Student: Which surface does the nanobody cover on this target, a nuclear transport factor 2 family protein from Pseudomonadota?

Target: MTSLPQAITEFFDASNRGDAAGMVAAFTPTAVLDDWGRHFEGREGIASWDRTDNTGVQAHIQAVSSKAEGDTVVVTVKVSGNGFNGTGHMHFQLRGDKIARLDIK

Starting nanobody: QVQLVETGGGLVQAGGSLRLSCATSGFTFDIFLAGWYRQAPGKERELVASIYRDGTAYYADSVKGRFTISRDNAKNTISLEMNSLKPDDTAVYYCNIRGFPFASDANWGQGTQVTVSS

The two are predicted to dock like this:
């Protein structure tokens, strides 16, 4: 993984160091996150998702590849924790230097 | 490898009830998140309900108050109790599971048909 936008890199780095505030700050104030059909709105919604689904469960997320599909950066990740290893696909849309939308599917 | 078997579908009149069951096997991880999805003809598959390891559940607005998702961790089964069924609930219903929040190795099962007649 060579050249991800800084907001996406910060999302991964903050998540992996357990920095909930840093992870949330990578998003715009009105950003949305959709995870397997569950919808989380605004920084408050994303912080809620973070506690139950991200830093709060001590996930280790490794970006292994990325590609642009229109205005979306699609990142393939390896996720590990709690005896599990799996692959996920994160679809990021940016606004300025922040993440405006993240779809996990 | 993960195996998912959905059962409990059928033909029911509007206002009726059904209970779907999802048997899961072929893995050694604890299920972190499980969900029920549905796909009506000509539509994309959509989330109906999901449930965390601790029993906390989320529901699509269209089923809130009518459907209840539950899980039995000892039996590795996921259930969907569907009450007050409407013709719009007609679809093939699928379950799926994840061993961690945003990653999955499970393939979709064959699903179970639910048909709600007026």
């Amino acid at each position: 993984m060579t050249s991800l936008p800084q907001a996406i890199t910060e999302f991964f780095d903050a998540s992996n160091r357990g920095d909930a505030a840093g992870m949330v700050a990578a998003f715009t104030p009105t950003a949305v996150l959709d995870d397997w059909g569950r919808h989380f709105e605004g920084r408050e919604g994303i912080a809620s998702w973070d506690r139950t689904d991200n830093t709060g469960v001590q996930a280790h997320i490794q970006a292994v590849s990325s590609k642009a599909e229109g205005d979306t950066v699609v990142v393939t990740v390896k996720v590990s924790g709690n005896g599990f290893n799996g692959t996920g696909h994160m679809h990021f849309q940016l606004r300025g230097d922040k993440i405006a939308r993240l779809d996990i599917k | 490898q993960v195996q998912l078997v959905e059962t409990g579908g059928g033909l029911v009149q509007a206002g009726g009830s059904l209970r779907l069951s999802c048997a899961t096997s072929g893995f050694t991880f604890d299920i972190f998140l499980a969900g029920w999805y549905r796909q009506a003809p000509g539509k994309e598959r959509e989330l109906v309900a999901s449930i965390y390891r601790d029993g906390t559940a989320y529901y699509a607005d269209s089923v809130k108050g009518r459907f209840t998702i539950s899980r039995d961790n000892a039996k590795n089964t996921i259930s969907l109790e569907m009450n007050s069924l409407k013709p719009d609930d007609t679809a093939v219903y699928y379950c799926n599971i994840r061993g961690f929040p945003f990653a999955s190795d499970a393939n979709w099962g064959q699903g179970t048909q639910v048909t709600v007649s007026s």

Tutor: It covers a hydrophobic pocket between helix and strands, lined by target W49, I61, V79 and M90 and flanked by W36, R38, D53 and F84. The structures are computer models, and every binding effect is predicted from them rather than measured. Numbering is sequential along each chain, not by an antibody scheme.

Student: The first candidate edits the binder's CDR3, where G99 grazes target F84 and A103 touches V79, F84, G86 and T87. Should G99F with A103M be avoided?

Tutor: No, predicted binding rises, making this the running best. Both new side chains rest on target F84, and binder M103's backbone hydrogen-bonds to target W36. Covering an exposed aromatic ring may help, though neither edit is isolated.

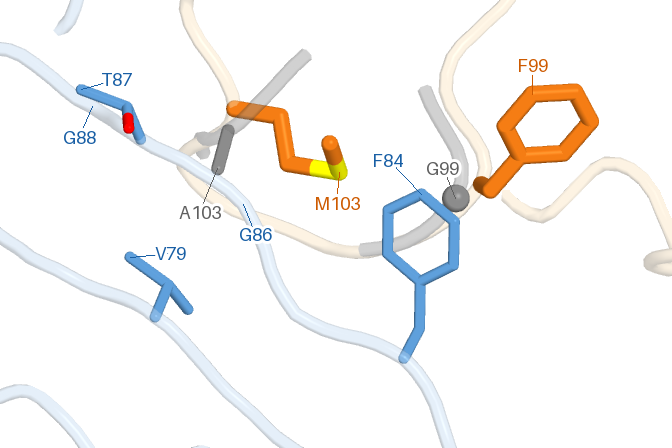
G99F and A103M near target F84 and T87, with old side chains gray, new ones orange and target residues blue. The close-ups each come from a single predicted structure, whose polar contacts are dashed; the description keeps to bonds found in a majority of the models.

Student: Binder F100 lies across target A59, V79 to N82 and F84, while D105 skims target T87 and A106 meets W36. Assume F100S, D105K and A106S are introduced. Is binding predicted to drop?

Tutor: No, it stays about level, and the running best stands. Binder S100 and S106 make little contact, while K105 reaches target W36. Either the phenylalanine is dispensable or the changes offset each other.

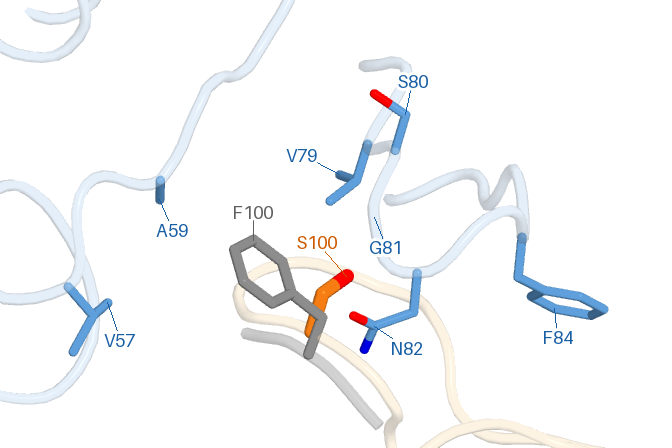
F100S beside target A59, V79 and F84.

Student: Binder L33 touches target R38, F102 fills the pocket, and S104 hydrogen-bonds to the target backbone at T87, H89 and K105. Does the L33P, F102L, S104D variant bind less well than the running best?

Tutor: Yes, far less well in prediction, with no reliable pose. Proline could distort CDR1, leucine underfill the pocket, or aspartate repel backbone carbonyls.

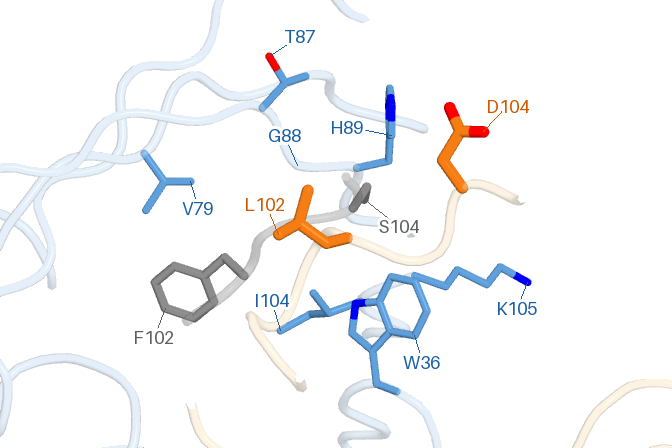
F102L and S104D on the earlier pose, near target V79, T87 and I104.

Student: Binder F29 contacts target F84, and Y58 lies against target R38 while hydrogen-bonding to H39's backbone. What's the verdict on F29I with Y58F?

Tutor: Unfavorable: weaker predicted binding. Isoleucine still reaches target F84, and phenylalanine touches R38 and F40, but the hydrogen bond disappears with the hydroxyl, a plausible cost.

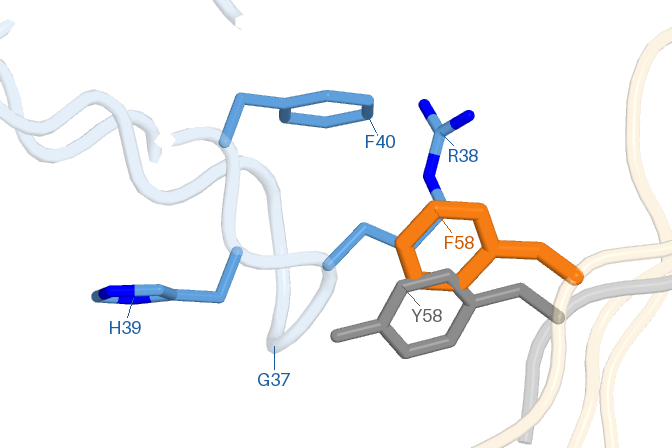
Y58F beside target R38, H39 and F40.

Student: Binder S50 only brushes target R38, and S104 has those backbone bonds. What do S50R and S104T do?

Tutor: Decline, predicted to be steep, without a dependable pose. Arginine could repel target R38, and threonine's extra methyl could crowd the strand.

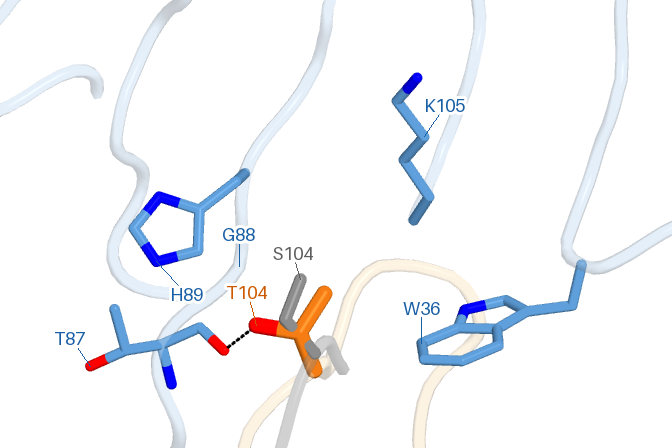
S104T near target T87, H89 and K105.

Student: Binder T28 has no steady contact, F100 spans the pocket's rim, and M103 touches target F84 and bonds to W36. Should T28I, F100S and M103S be avoided?

Tutor: No, they boost predicted binding and become the running best. Binder I28 stays free, S100 touches target F84 and N85, and S103 keeps the backbone bond. Smaller neighbors may let binder F102 settle, as it now also meets target D53.

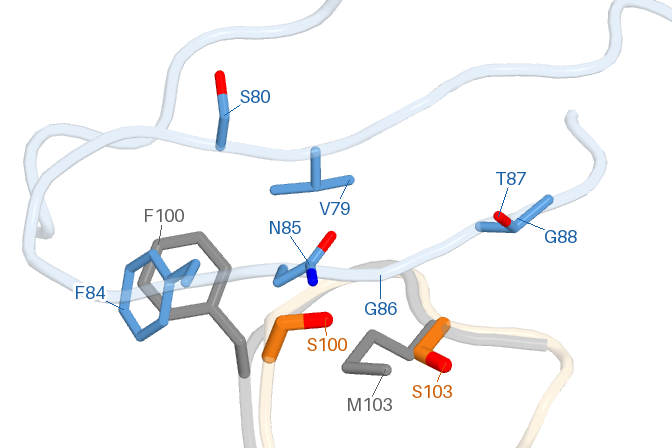
F100S and M103S near target F84, N85 and T87.

Student: Binder P101 rests on target F84, beside F102 in the pocket. Assume P101L and F102W are introduced. Is a drop predicted?

Tutor: Yes, a large one, with no trustworthy pose. Tryptophan may be too big, and losing proline may loosen the loop.

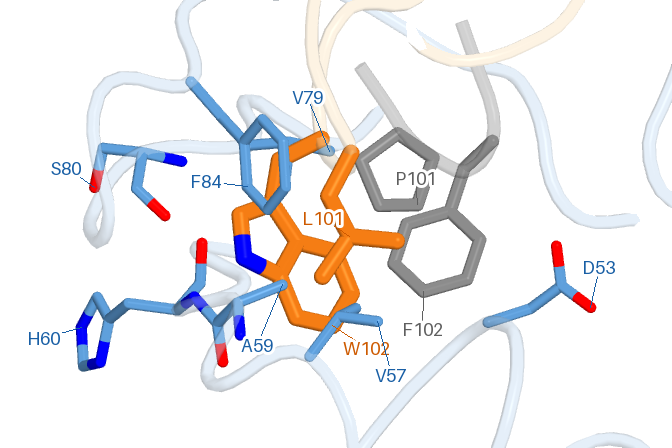
P101L and F102W on the earlier pose, near target D53, V79 and F84.

Student: Binder F102 reaches target W49, I61, V79, M90 and I104, and S103 bonds to W36. Does F102Q with S103L bind less well?

Tutor: Yes, much less well in the model. Glutamine hydrogen-bonds to target N54 and D53's backbone but loses A59, V79 and I104. Leucine adds target G86 and T87, while binder S104 loses its T87 bond. Polar gains apparently cannot offset these losses.

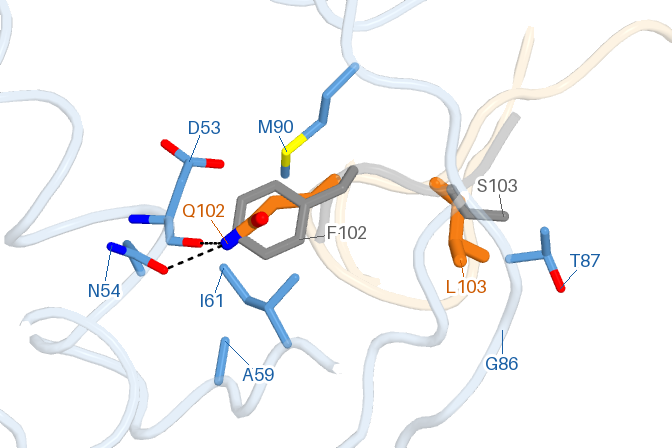
F102Q and S103L among target D53, N54, T87 and M90.

Student: Binder F32 contacts target V57 and F84, and F99 grazes F84. What's the verdict on F32L with F99M?

Tutor: Unfavorable: much weaker predicted binding. Methionine still grazes, but leucine loses steady contact, and CDR3's bonds to target W36 and T87 go. The rings may brace the loop.

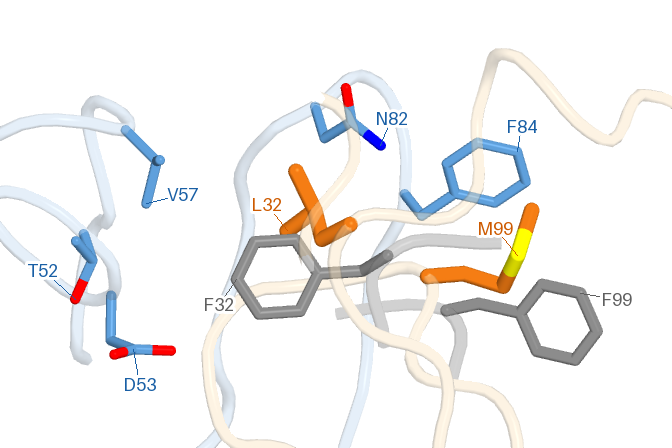
F32L and F99M near target V57 and F84.

Student: With binder F99 at the edge of target F84 and F102 buried, describe F99W plus F102H.

Tutor: Improvement, by prediction, so both carry forward. Tryptophan still only skims target F84. Histidine keeps W49, I61, V79 and M90 while hydrogen-bonding to N54 and D53's backbone. A compact polar ring plausibly suits both faces of the pocket, though tryptophan may contribute.

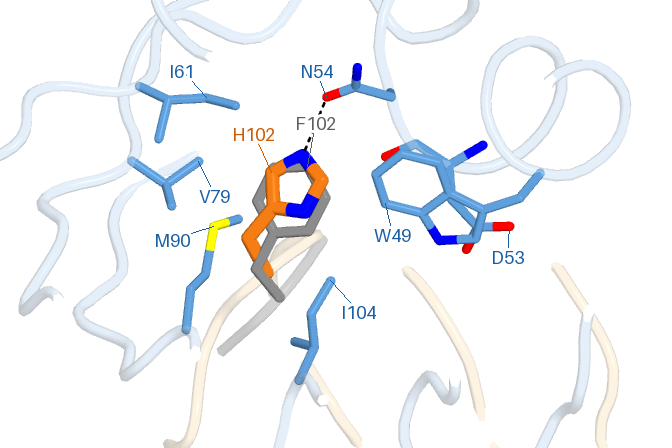
F102H among target W49, D53, N54 and M90.

Student: Binder F32 now touches target D53 and F84, and Y52 hydrogen-bonds to target R38, T52 and D53. Should F32Y with Y52H be avoided?

Tutor: Yes, predicted binding drops sharply. Binder Y32 bonds to target D53 and T52's backbone but leaves F84, and H52 keeps only the D53 bond. Histidine is probably too short to replace tyrosine here.

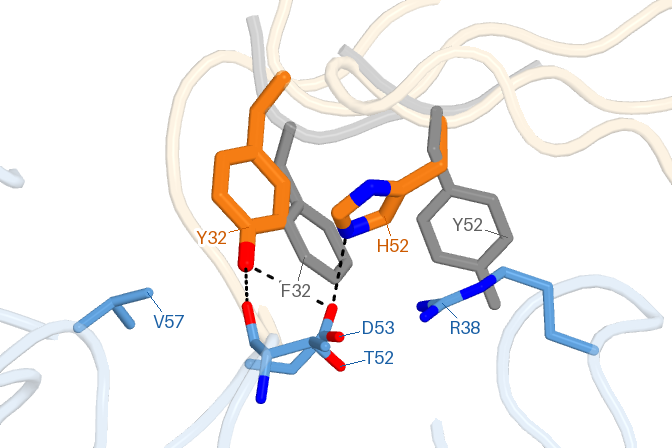
F32Y and Y52H near target R38, T52 and D53, with the old binder laid onto the new pose.

Student: Binder F29 now lacks steady contact, W99 skims target F84, and H102 occupies the pocket. Assume F29S, W99R and H102F are introduced. Is a drop predicted?

Tutor: Yes, a large one. Phenylalanine regains hydrophobic contacts but forfeits histidine's hydrogen bonds, while binder S29 and R99 touch almost nothing. Since F102 serves well in earlier designs, the contacts don't explain so large a fall.

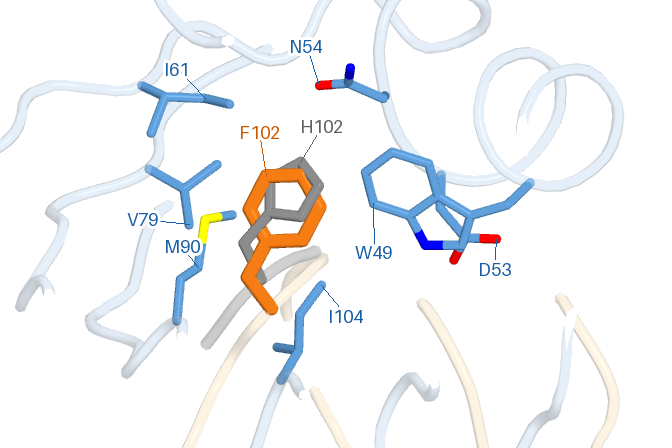
H102F among target W49, N54 and I104.

Student: Binder S50 brushes target R38, and S104 bonds to the backbone of target T87 and K105. Does S50E with S104D bind less well?

Tutor: Yes, far less well, the prediction says, and no convincing pose emerges. Glutamate might seem a partner for target R38, but either new charge may be costly to bury.

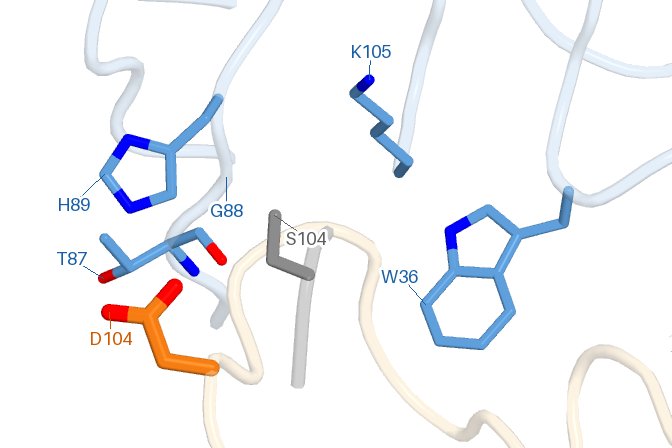
S104D on the earlier pose, near target T87 and K105.

Student: Binder Y52 has its three bonding partners, N96 grazes target W36, and S100 touches F84 and bonds to N85's backbone. What's the verdict on Y52F, N96Y and S100P?

Tutor: Unfavorable: far weaker predicted binding and an uncertain pose. Two hydrogen-bonding hydroxyls vanish, and the added bulk or rigidity could also hurt.

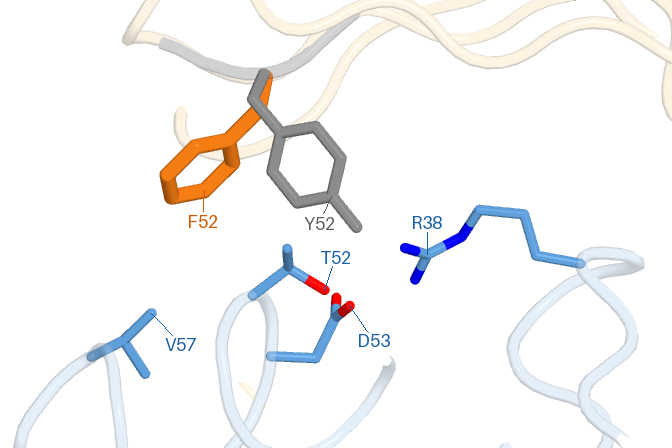
Y52F on the earlier pose, near target R38, T52 and D53.

Student: Binder Y58 bonds to target H39, R98 forms a salt bridge with D35, and S104 pairs with T87. A verdict on Y58F, R98D and S104Q?

Tutor: Decline, a severe predicted one, with no settled pose. Aspartate facing target D35 would turn attraction into repulsion, though the other edits are also suspect.

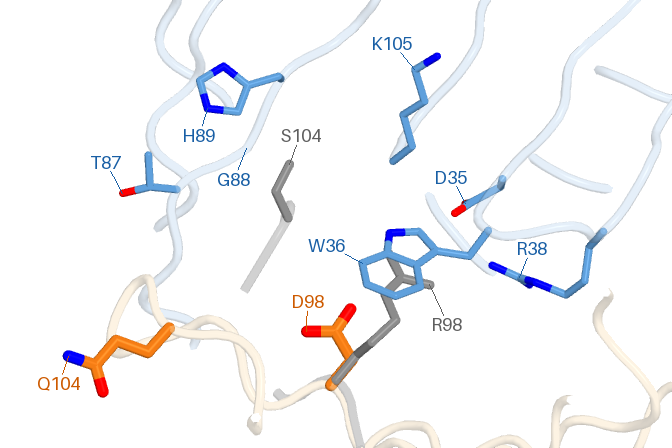
R98D and S104Q on the earlier pose, near target D35, T87 and K105.

Student: Binder F32 meets target D53 and F84, P101 covers V57, V79 and F84, and A106 touches W36. Should F32Y, P101T and A106G be avoided?

Tutor: Yes, predicted binding falls heavily. The pose shifts, and although tyrosine bonds to target T52 and D53, threonine and glycine lose steady contact. Binder H102 slips off target W49, suggesting a less well seated loop.

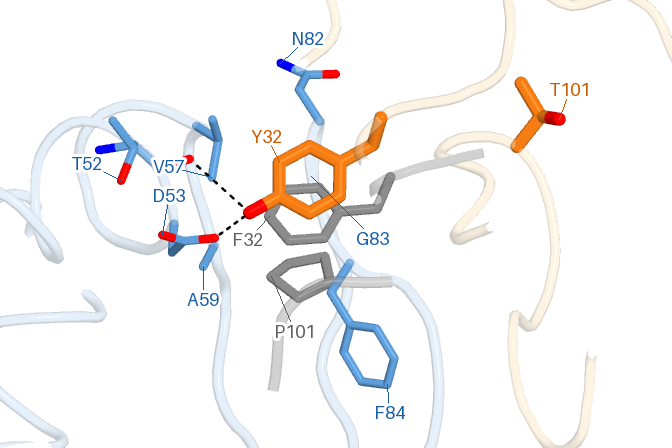
F32Y and P101T near target D53, V57 and F84.

Student: Binder Y58 lies on target R38, N96 skims W36, and S100 meets F84 and N85. Assume Y58E, N96W and S100Q are introduced. Is a drop predicted?

Tutor: Yes, a big one. Yet glutamate forms a salt bridge with target R38, tryptophan contacts W36, and glutamine bonds to the G81 and F84 backbones. Losing the tyrosine, and binder P101's contact with target V79, may outweigh these gains.

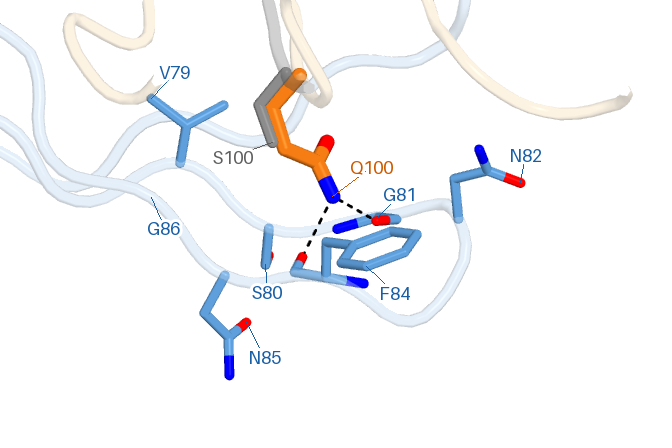
S100Q near target G81, F84 and N85.

Student: Binder L33 touches target R38, and H102 sits against W49 and N54. Does L33W with H102W bind less well?

Tutor: Yes, far less well in prediction, with no credible pose. As before, tryptophan may overfill the pocket, though bulk at binder position 33 could also interfere.

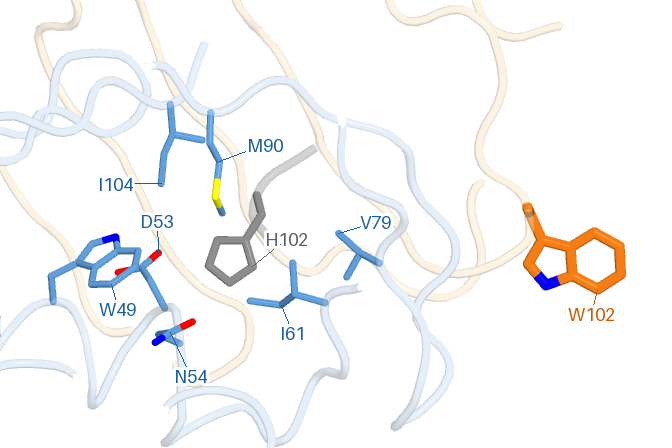
H102W on the earlier pose, among target W49, I61 and M90.

Student: Binder R98 pairs with target D35, and P101 covers V57, V79 and F84. What's the verdict on R98M with P101E?

Tutor: Unfavorable: much weaker predicted binding. The nanobody docks differently, with methionine on target V24 and A25 and glutamate lacking steady contact. Removing the salt bridge and charging a hydrophobic patch probably undermine the original pose.

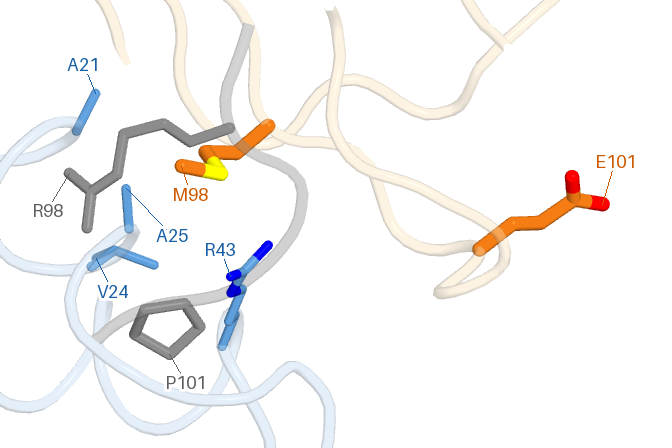
R98M and P101E near target V24 and A25, with the old binder laid onto the new pose.

Student: Which design comes out best overall?

Tutor: The one carrying T28I, G99W, F100S, F102H and A103S, with a confidently modelled interface and far better predicted binding than the start.

Final nanobody: QVQLVETGGGLVQAGGSLRLSCATSGFIFDIFLAGWYRQAPGKERELVASIYRDGTAYYADSVKGRFTISRDNAKNTISLEMNSLKPDDTAVYYCNIRWSPHSSDANWGQGTQVTVSS

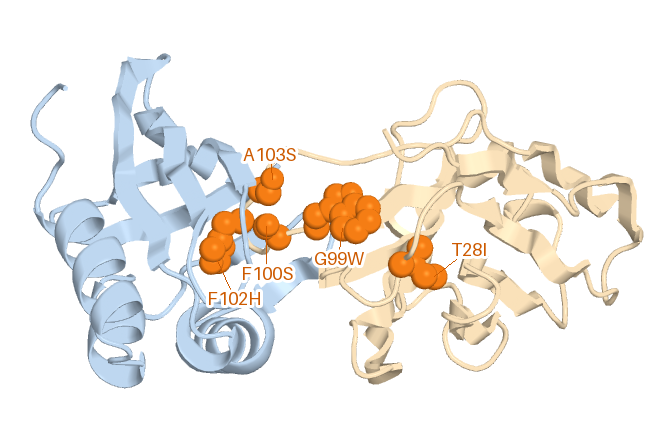
The final complex, target pale blue and binder pale orange, with changed side chains as orange spheres.

Student: So what does this target want from a binder?

Tutor: The predictions favor a compact ring at binder position 102, with histidine both filling the pocket and bonding to target D53 and N54. Around it they favor proline at 101, serines at 100, 103 and 104, and aromatics at 32 and 99. Binder R98 supplies the charge for target D35, and the hydroxyls of Y52 and Y58 serve the polar patch around target R38.

They disfavor tryptophan at binder 102, anything larger than serine at 104, charge at 50, and losing that proline, arginine or either tyrosine. Every candidate combines edits, so these preferences are inferences.